# Designing a minibinder against a Bacillus deaminase domain protein

The target was a CMP/dCMP-type deaminase domain-containing protein from Bacillus.

Target sequence: MGIILVNKKFYLLDPKGVELKKNSIDFRYNIQTTLSSIHNLRKAERKIYNKGNVAVAQFIFNDFIQTLYSHSQIDYLTDPYLHYAKEDNLFASSCAILRKDKIFTTLELSSKDSLLPYDRYVDTEAKLLEQIRFLADTFKPTKGIVNLFTELHPCTSCKNVIDQFEKRYNGNITLNLFHEK

Starting minibinder: MSKERREKMKELKELREELEELKEEIFELRKQKPSGERSRKIQEAMDKFMRANFRAGKSIDFLSQ

In silico complex, binder last:
């Protein structure tokens, strides 16, 4: 028996997966519209909404629901999307990026887009789970649910981060994983 | 120190106070009987918490330039 079993489904098999896919589309649209009028951007930067991987996580604690977003190429507050987003942009304020206080161990793995191995701390799932850890440590839920959608199939590093997350909370926060690819 | 930097430092202090107040508000709401109104208030407070945290991050980023 493995250490922790993760509930993983193709997103179309569950209404929650379908909901989170729609949220991912809304997030990409928000990136597009935020950057559409910014004239001093490079073409590649303006088109980031149509690139990379997007993941969406919903953290549920009793009557509290927080939806978080992550894009594989948006890592810092200085990245154009977050730099130009207005302070009341709920997608931008809910965008999980790299944290200096990260705690989960990631692996060096290659990907479809890079044959050279690289440390997967930059993956959308890792960024989301570090942000959820911050919220869980802040608000201290006794039990919770994380519904995590990713466009790309999660790699071994992401599964290991999920494993560490569930262990940190003694199985009191259940994680359901939905994937599009 | 410039006026703009001093105003950002004041803003950051106020945002940190807001974050603590919102955290306290959520904890107090969780003590109340479950209801649709309680859920709505908790969600509104969480949305404010996330926006205040984002604003605080931007203020810190400005001040580190």
């Amino acid at each position: 028996m493995g250490i922790i079993l993760v509930n993983k489904k193709f997103y179309l098999l569950d209404p929650k997966g379908v909901e989170l896919k729609k949220n991912s589309i809304d997030f990409r649209y928000n990136i597009q519209t935020t950057l559409s009028s910014i004239h001093n951007l490079r073409k590649a930067e303006r088109k980031i909404y149509n690139k990379g991987n997007v993941a969406v996580a919903q953290f549920i604690f009793n009557d509290f629901i927080q939806t978080l977003y992550s894009h594989s190429q948006i890592d810092y507050l200085t990245d154009p999307y977050l730099h130009y987003a207005k302070e009341d942009n709920l997608f931008a304020s809910s965008c999980a990026i790299l944290r200096k206080d990260k705690i989960f161990t990631t692996l060096e793995l290659s990907s479809k887009d890079s044959l050279l191995p690289y440390d997967r701390y930059v993956d959308t799932e890792a960024k989301l789970l570090e942000q959820i850890r911050f919220l869980a440590d802040t608000f201290k839920p006794t039990k919770g649910i994380v519904n995590l959608f990713t466009e790309l199939h999660p790699c071994t590093s992401c599964k290991n981060v999920i494993d560490q997350f569930e262990k940190r909370y003694n199985g009191n926060i259940t994680l359901n994983l939905f994937h599009e690819k | 120190m410039s006026k703009e930097r001093r105003e950002k430092m004041k803003e950051l202090k106020e945002l940190r106070e807001e974050l603590e107040e919102l955290k306290e508000e959520i904890f107090e709401l969780r003590k109340q009987k479950p209801s649709g109104e309680r859920s709505r208030k908790i969600q509104e407070a969480m949305d404010k918490f996330m926006r205040a945290n984002f604003r605080a991050g931007k203020s810190i980023d400005f001040l580190s330039q």

However plausible they look, all structures and binding effects here were computed, not measured.

## Design 1: p.Met50Gln, p.Phe54Met, p.Arg55Tyr

These substitutions made a far poorer predicted binder than the starting design, which stayed the lead. Originally, the binder's second helix had placed Met50 against target Gln66, Phe54 among target Leu77, Leu82, Ala92 and Ser93, and Arg55 in a salt bridge with target Glu87. The variant could not be placed reliably, so no single loss could be blamed.

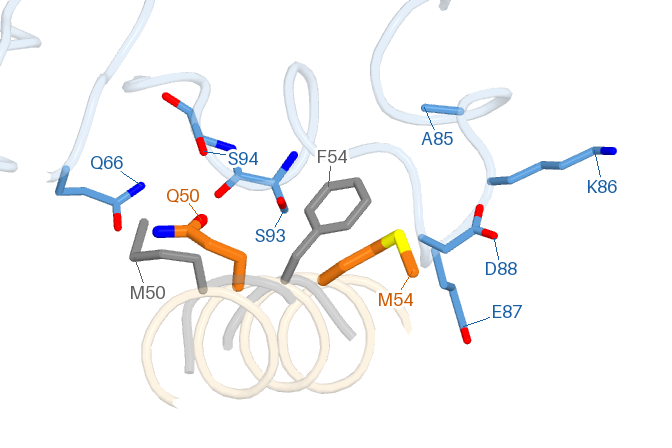
p.Phe54Met and p.Met50Gln overlaid on the earlier pose near target Gln66, Glu87 and Ser93, with old side chains gray, new ones orange and target residues blue. Only one of the repeated predictions is pictured each time, with dashes for its possible hydrogen bonds; the description keeps to bonds found in a majority of the models.

## Design 2: p.Asn53Tyr

Predicted affinity increased with p.Asn53Tyr, and this design became the current lead. Asn53, on the second helix, had made no lasting contact. Tyrosine reached target Phe134 and hydrogen-bonded to target Arg99, so a ring with a polar tip probably suited this mixed patch. Binder Asp61 also met target Leu77.

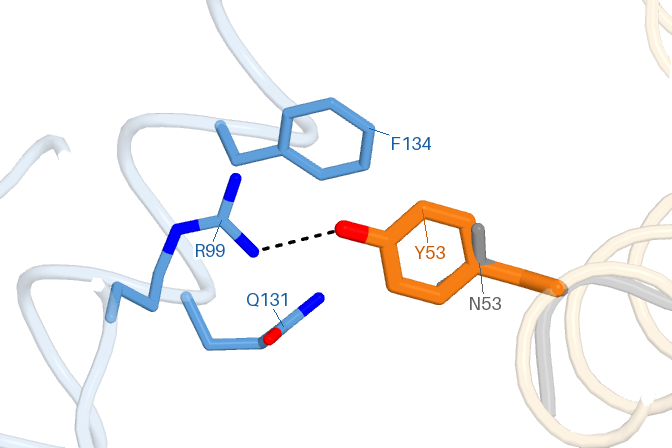
p.Asn53Tyr beside target Arg99, Gln131 and Phe134.

## Design 3: p.Phe27Leu

This substitution was predicted to be harmful and was dropped. Phe27, on the binder's first helix, had rested against target Phe139, which leucine only grazed. The smaller side chain was still hydrophobic but apparently lacked the ring's reach.

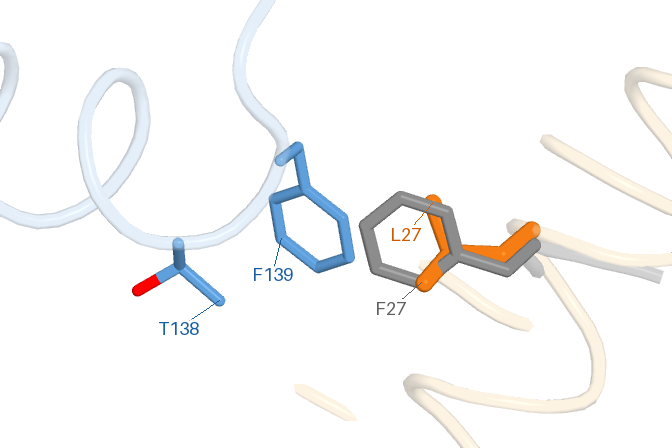
p.Phe27Leu near target Thr138 and Phe139.

## Design 4: p.Phe49Trp, p.Ala52Val, p.Arg55Met

The combination ranked higher, and all three substitutions passed into the new lead. Binder Phe49 had contacted only target Phe139, whereas the larger tryptophan also covered Phe134 and Leu135. Position 52 stayed clear of the target, and Met55 lay against target Glu87 without arginine's salt bridge.

Elsewhere, binder Asp47 gained a hydrogen bond to target Gln66, while binder Lys23, Arg38 and Asp61 lost contact with target Thr138, Asp63 and Leu77, respectively. Broader hydrophobic coverage was a plausible source of the gain, but tryptophan was not tested alone.

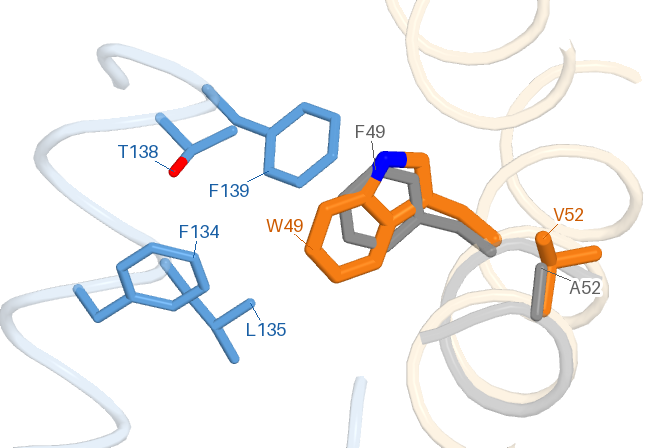
p.Phe49Trp and p.Ala52Val with target Phe134, Leu135, Thr138 and Phe139.

## Design 5: p.Glu11Arg, p.Lys33Pro, p.Glu44Ser

Together these were predicted to be harmless, but brought no gain and were not kept. The positions lay on the binder's first helix, connecting loop and second helix, and none engaged the target consistently before or after. Binder Asp61 regained target Leu77 without evident benefit.

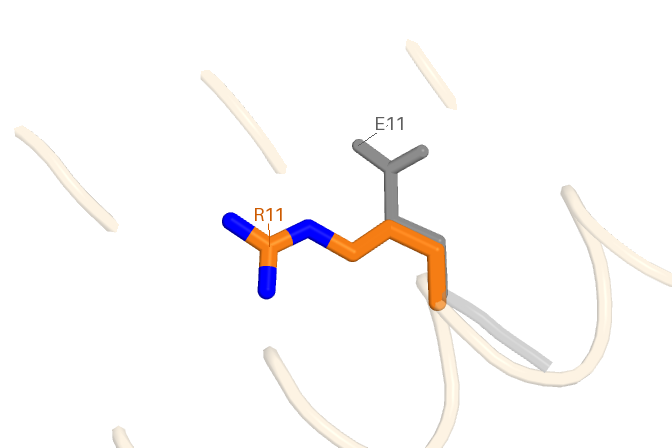
p.Glu11Arg, with no target residue close enough to draw.

## Design 6: p.Gly57Leu

With p.Gly57Leu the design ranked about level with the current lead, which stayed. Glycine had only brushed target Leu77, and leucine settled against it, as did binder Asp61. However, binder Phe54 shifted from Leu77 to target Leu82, so the added bulk may have merely redistributed the packing.

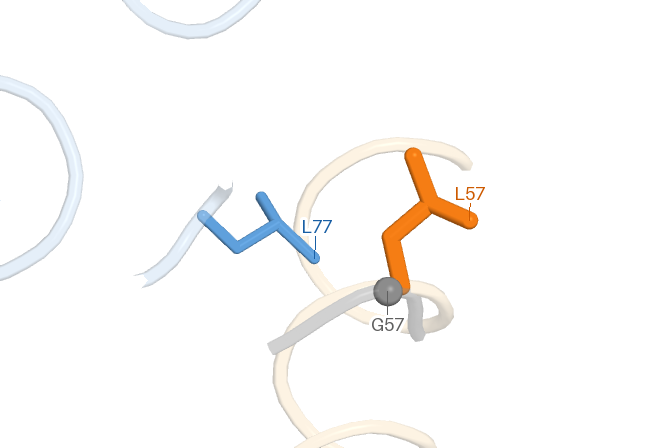
p.Gly57Leu next to target Leu77.

## Design 7: p.Asp47Gln, p.Tyr53Glu, p.Lys58Arg

Predicted affinity decreased, and the set was discarded. Binder Gln47 lost aspartate's hydrogen bond to target Gln66. Glu53 lost the bond to target Arg99, despite its complementary charge, and hardly reached Phe134. Binder Lys58 had hydrogen-bonded to the backbone of target Leu82, His83 and Ala85, but arginine let go of His83.

New contacts from binder Arg38 to target Asp63 and from binder Arg51 to target Glu87 did not compensate. Any of the substitutions could have been responsible.

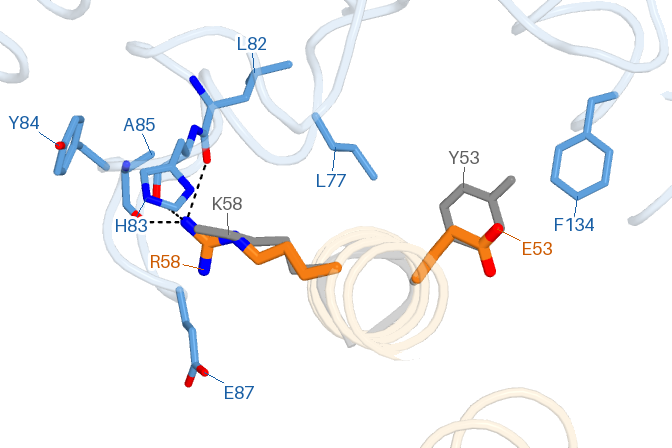
p.Lys58Arg and p.Tyr53Glu with target Leu82, His83, Ala85 and Phe134.

## Design 8: p.Glu11Arg

Alone, p.Glu11Arg left predicted affinity essentially unchanged and was not adopted. In the starting design, binder Glu11 had sat near the like charge of target Glu87, but arginine formed no stable contact. The position was probably too peripheral for its charge to matter.

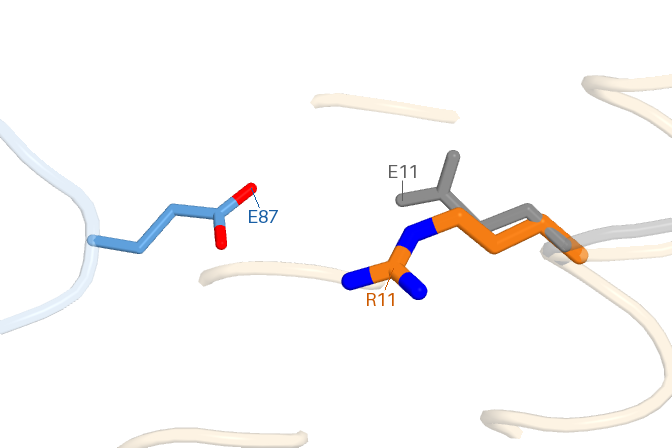
p.Glu11Arg with target Glu87.

## Design 9: p.Phe27Ile, p.Ile42Val, p.Met50Leu

This design ranked far worse and was set aside. Binder Ile27 lost target Phe139, echoing the earlier leucine, while Val42 kept isoleucine's contacts with target Asp63 and Phe64. Binder Met50, which lay against target Leu135 in the current lead, gave way to a leucine that met polar Gln66 instead. The salt bridge to target Asp63 also passed from binder Arg30 to Arg38. Lost hydrophobic packing at positions 27 and 50 seemed the likeliest cause.

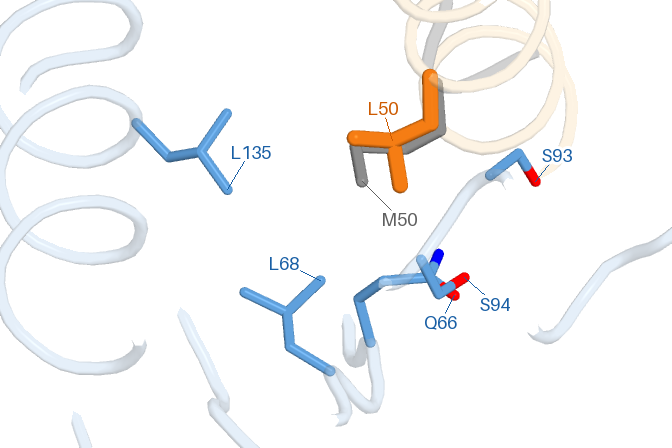
p.Met50Leu among target Gln66, Leu68 and Leu135.

## Design 10: p.Met55Arg

Restoring arginine ranked neither higher nor lower, so Met55 stayed. Both binder side chains lay against target Glu87, and arginine added a salt bridge, perhaps too exposed to water to contribute much. This suggested that the gain in design 4 had come from position 49, position 52 or both.

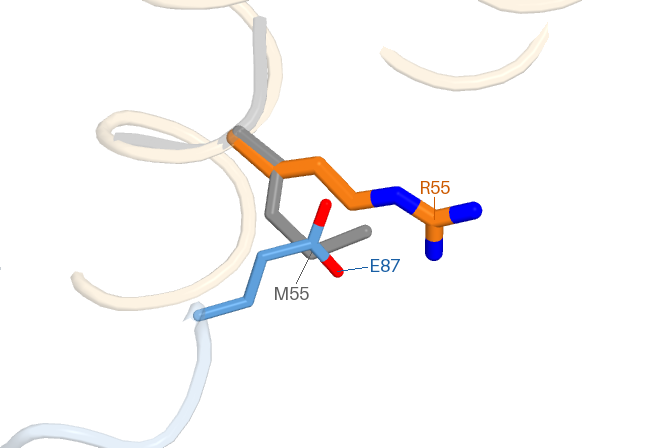
p.Met55Arg beside target Glu87.

## Design 11: p.Lys23Asn, p.Met50Leu, p.Tyr53Leu

A much poorer predicted binder resulted, and the current lead stood. Binder Lys23 had lain against target Phe139, which the shorter asparagine scarcely reached. Leu50 again traded target Leu135 for Gln66, and Leu53 lost the hydrogen bond to target Arg99 and most contact with Phe134. These losses across the target's hydrophobic patch probably outweighed the returning contacts of binder Arg38 and Asp61.

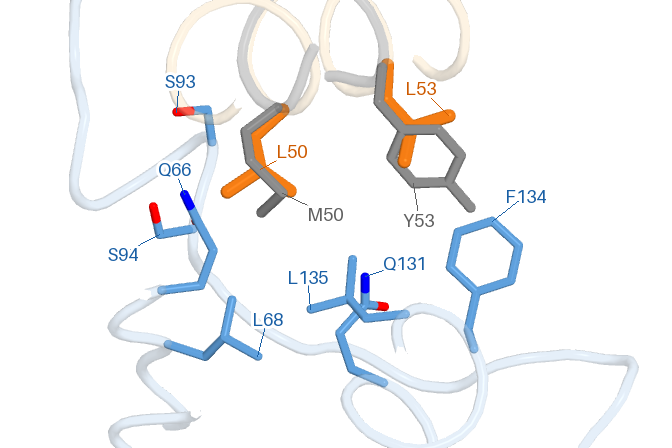
p.Met50Leu and p.Tyr53Leu near target Gln66, Phe134 and Leu135.

## Design 12: p.Trp49Met, p.Met50Leu, p.Lys58Gln

Predicted affinity decreased sharply, and none of these was retained. The model gave no dependable binding arrangement. The binder had given up the broad ring over target Phe134, Leu135 and Phe139, the methionine on Leu135, and the charged amine at the target's backbone around His83. Their separate effects could not be resolved.

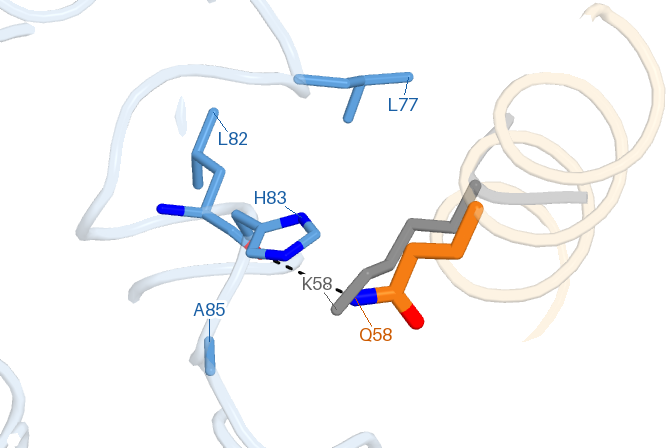
p.Lys58Gln near target Leu82, His83 and Ala85.

## Design 13: p.Arg38Tyr, p.Met50Asn, p.Phe54Tyr

This trio ranked far lower, had no trustworthy pose and was dropped. Binder Arg38 had lacked a lasting contact in the current lead. Asparagine put a polar group where Met50 had met target Leu135, and tyrosine added a hydroxyl where Phe54 had fitted against target Leu77, Ala92 and Ser93. Burying either group could have been costly.

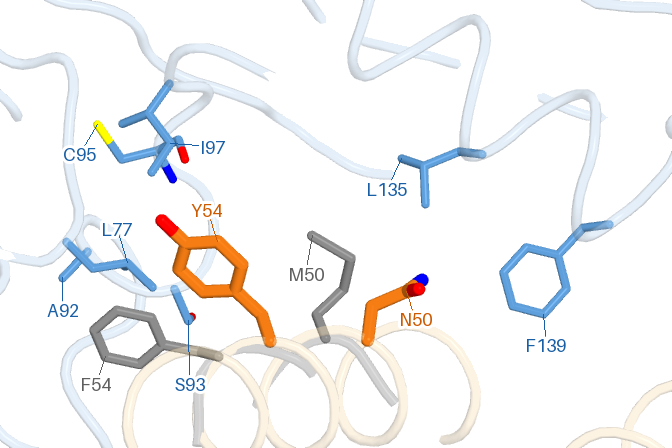
p.Phe54Tyr and p.Met50Asn overlaid on the earlier pose near target Leu77, Ala92, Ser93 and Leu135.

## Design 14: p.Gln43Trp, p.Tyr53Ile, p.Phe54His

These substitutions were predicted to be very harmful, so the lead was unchanged. Binder Gln43 had hydrogen-bonded to the backbone of target Ile65, a role that bulky tryptophan seemed ill suited to fill. Ile53 lacked tyrosine's ring and hydroxyl, and His54 was smaller and more polar than phenylalanine. With the pose uncertain, these explanations remained conjecture.

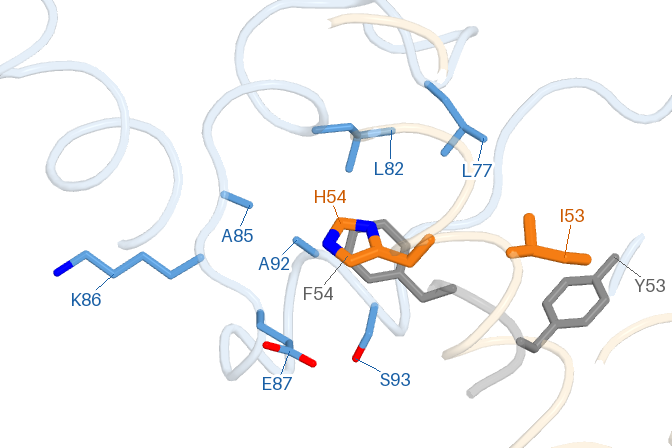
p.Phe54His and p.Tyr53Ile with target Leu77, Leu82, Ala92 and Ser93.

## Design 15: p.Glu24Ser, p.Met46Ala, p.Met55Arg

The design ranked worse and was not carried forward. Binder Met46 had spanned target Phe64, Gln66 and Phe139, but alanine reached only Phe64. Position 24 had no stable target contact either way, and Arg55, again paired with target Glu87, had been neutral alone. Shortening Met46 was therefore the probable cause.

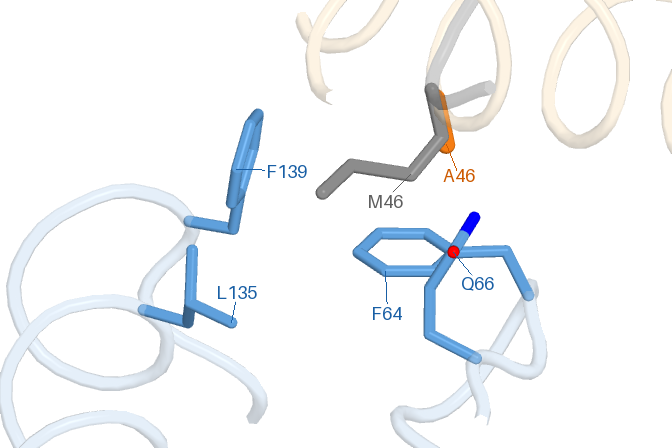
p.Met46Ala with target Phe64, Gln66, Leu135 and Phe139.

## Design 16: p.Arg38Gly

By itself, p.Arg38Gly made a far poorer predicted binder and was rejected. No reliable pose emerged, and the lead's contacts did not explain why, since Arg38 had no persistent partner there. Glycine may have destabilized the binder's second helix, or the salt bridge to target Asp63 seen in other designs may have mattered.

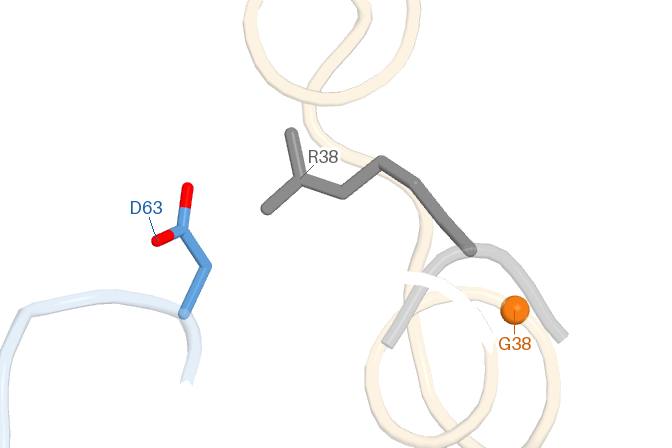
p.Arg38Gly overlaid on the earlier pose near target Asp63.

## Design 17: p.Ile42Val

This substitution was predicted to be harmless, though no improvement, and Ile42 stayed. Valine preserved the binder's contacts with target Asp63 and Phe64, so the extra carbon appeared dispensable. That also made it an unlikely cause of the drop in design 9.

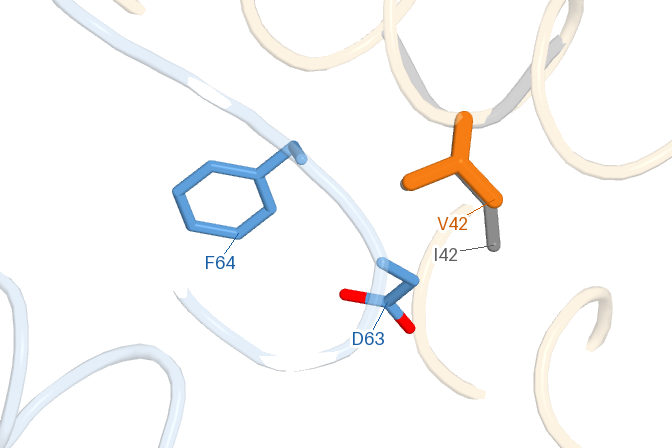
p.Ile42Val against target Asp63 and Phe64.

## The final design and what the target wants

The best was design 4, carrying p.Phe49Trp, p.Ala52Val, p.Asn53Tyr and p.Arg55Met. It ranked far better than the start, with a confidently predicted interface.

Final sequence: MSKERREKMKELKELREELEELKEEIFELRKQKPSGERSRKIQEAMDKWMRVYFMAGKSIDFLSQ

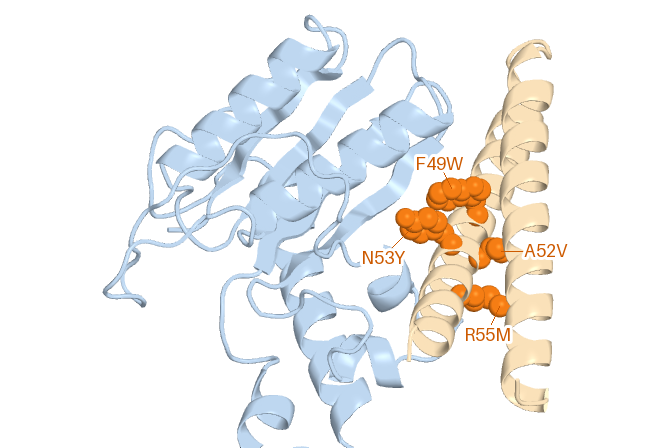
The final complex, with the target pale blue, the binder pale orange and side chains that differ from the start as orange spheres.

The predictions favored large, mostly hydrophobic side chains over target Phe134, Leu135 and Phe139. On the binder, these were Phe27, Met46, Trp49, Met50 and Tyr53, whose hydroxyl reached target Arg99, with Lys23 and Ile26 also lining Phe139. Binder Phe54 filled the site at target Leu77, Ala92 and Ser93. Only positions 27 and 53 among these were tested singly, although every design that replaced Met50 or Phe54 ranked far lower.

Around this core, the favored design kept polar links from binder Arg30 to target Asp63 and the Phe139 backbone, from Gln43 to the target's Ile65 backbone, from Asp47 to target Gln66, and from Lys58 to the target's backbone around His83. Binder positions 11, 33, 42, 44, 55 and 57 tolerated the alternatives noted in the neutral designs. The predictions argued against glycine at position 38, against trading Phe27 for an aliphatic residue and, less directly, against shorter or more polar side chains in the hydrophobic core.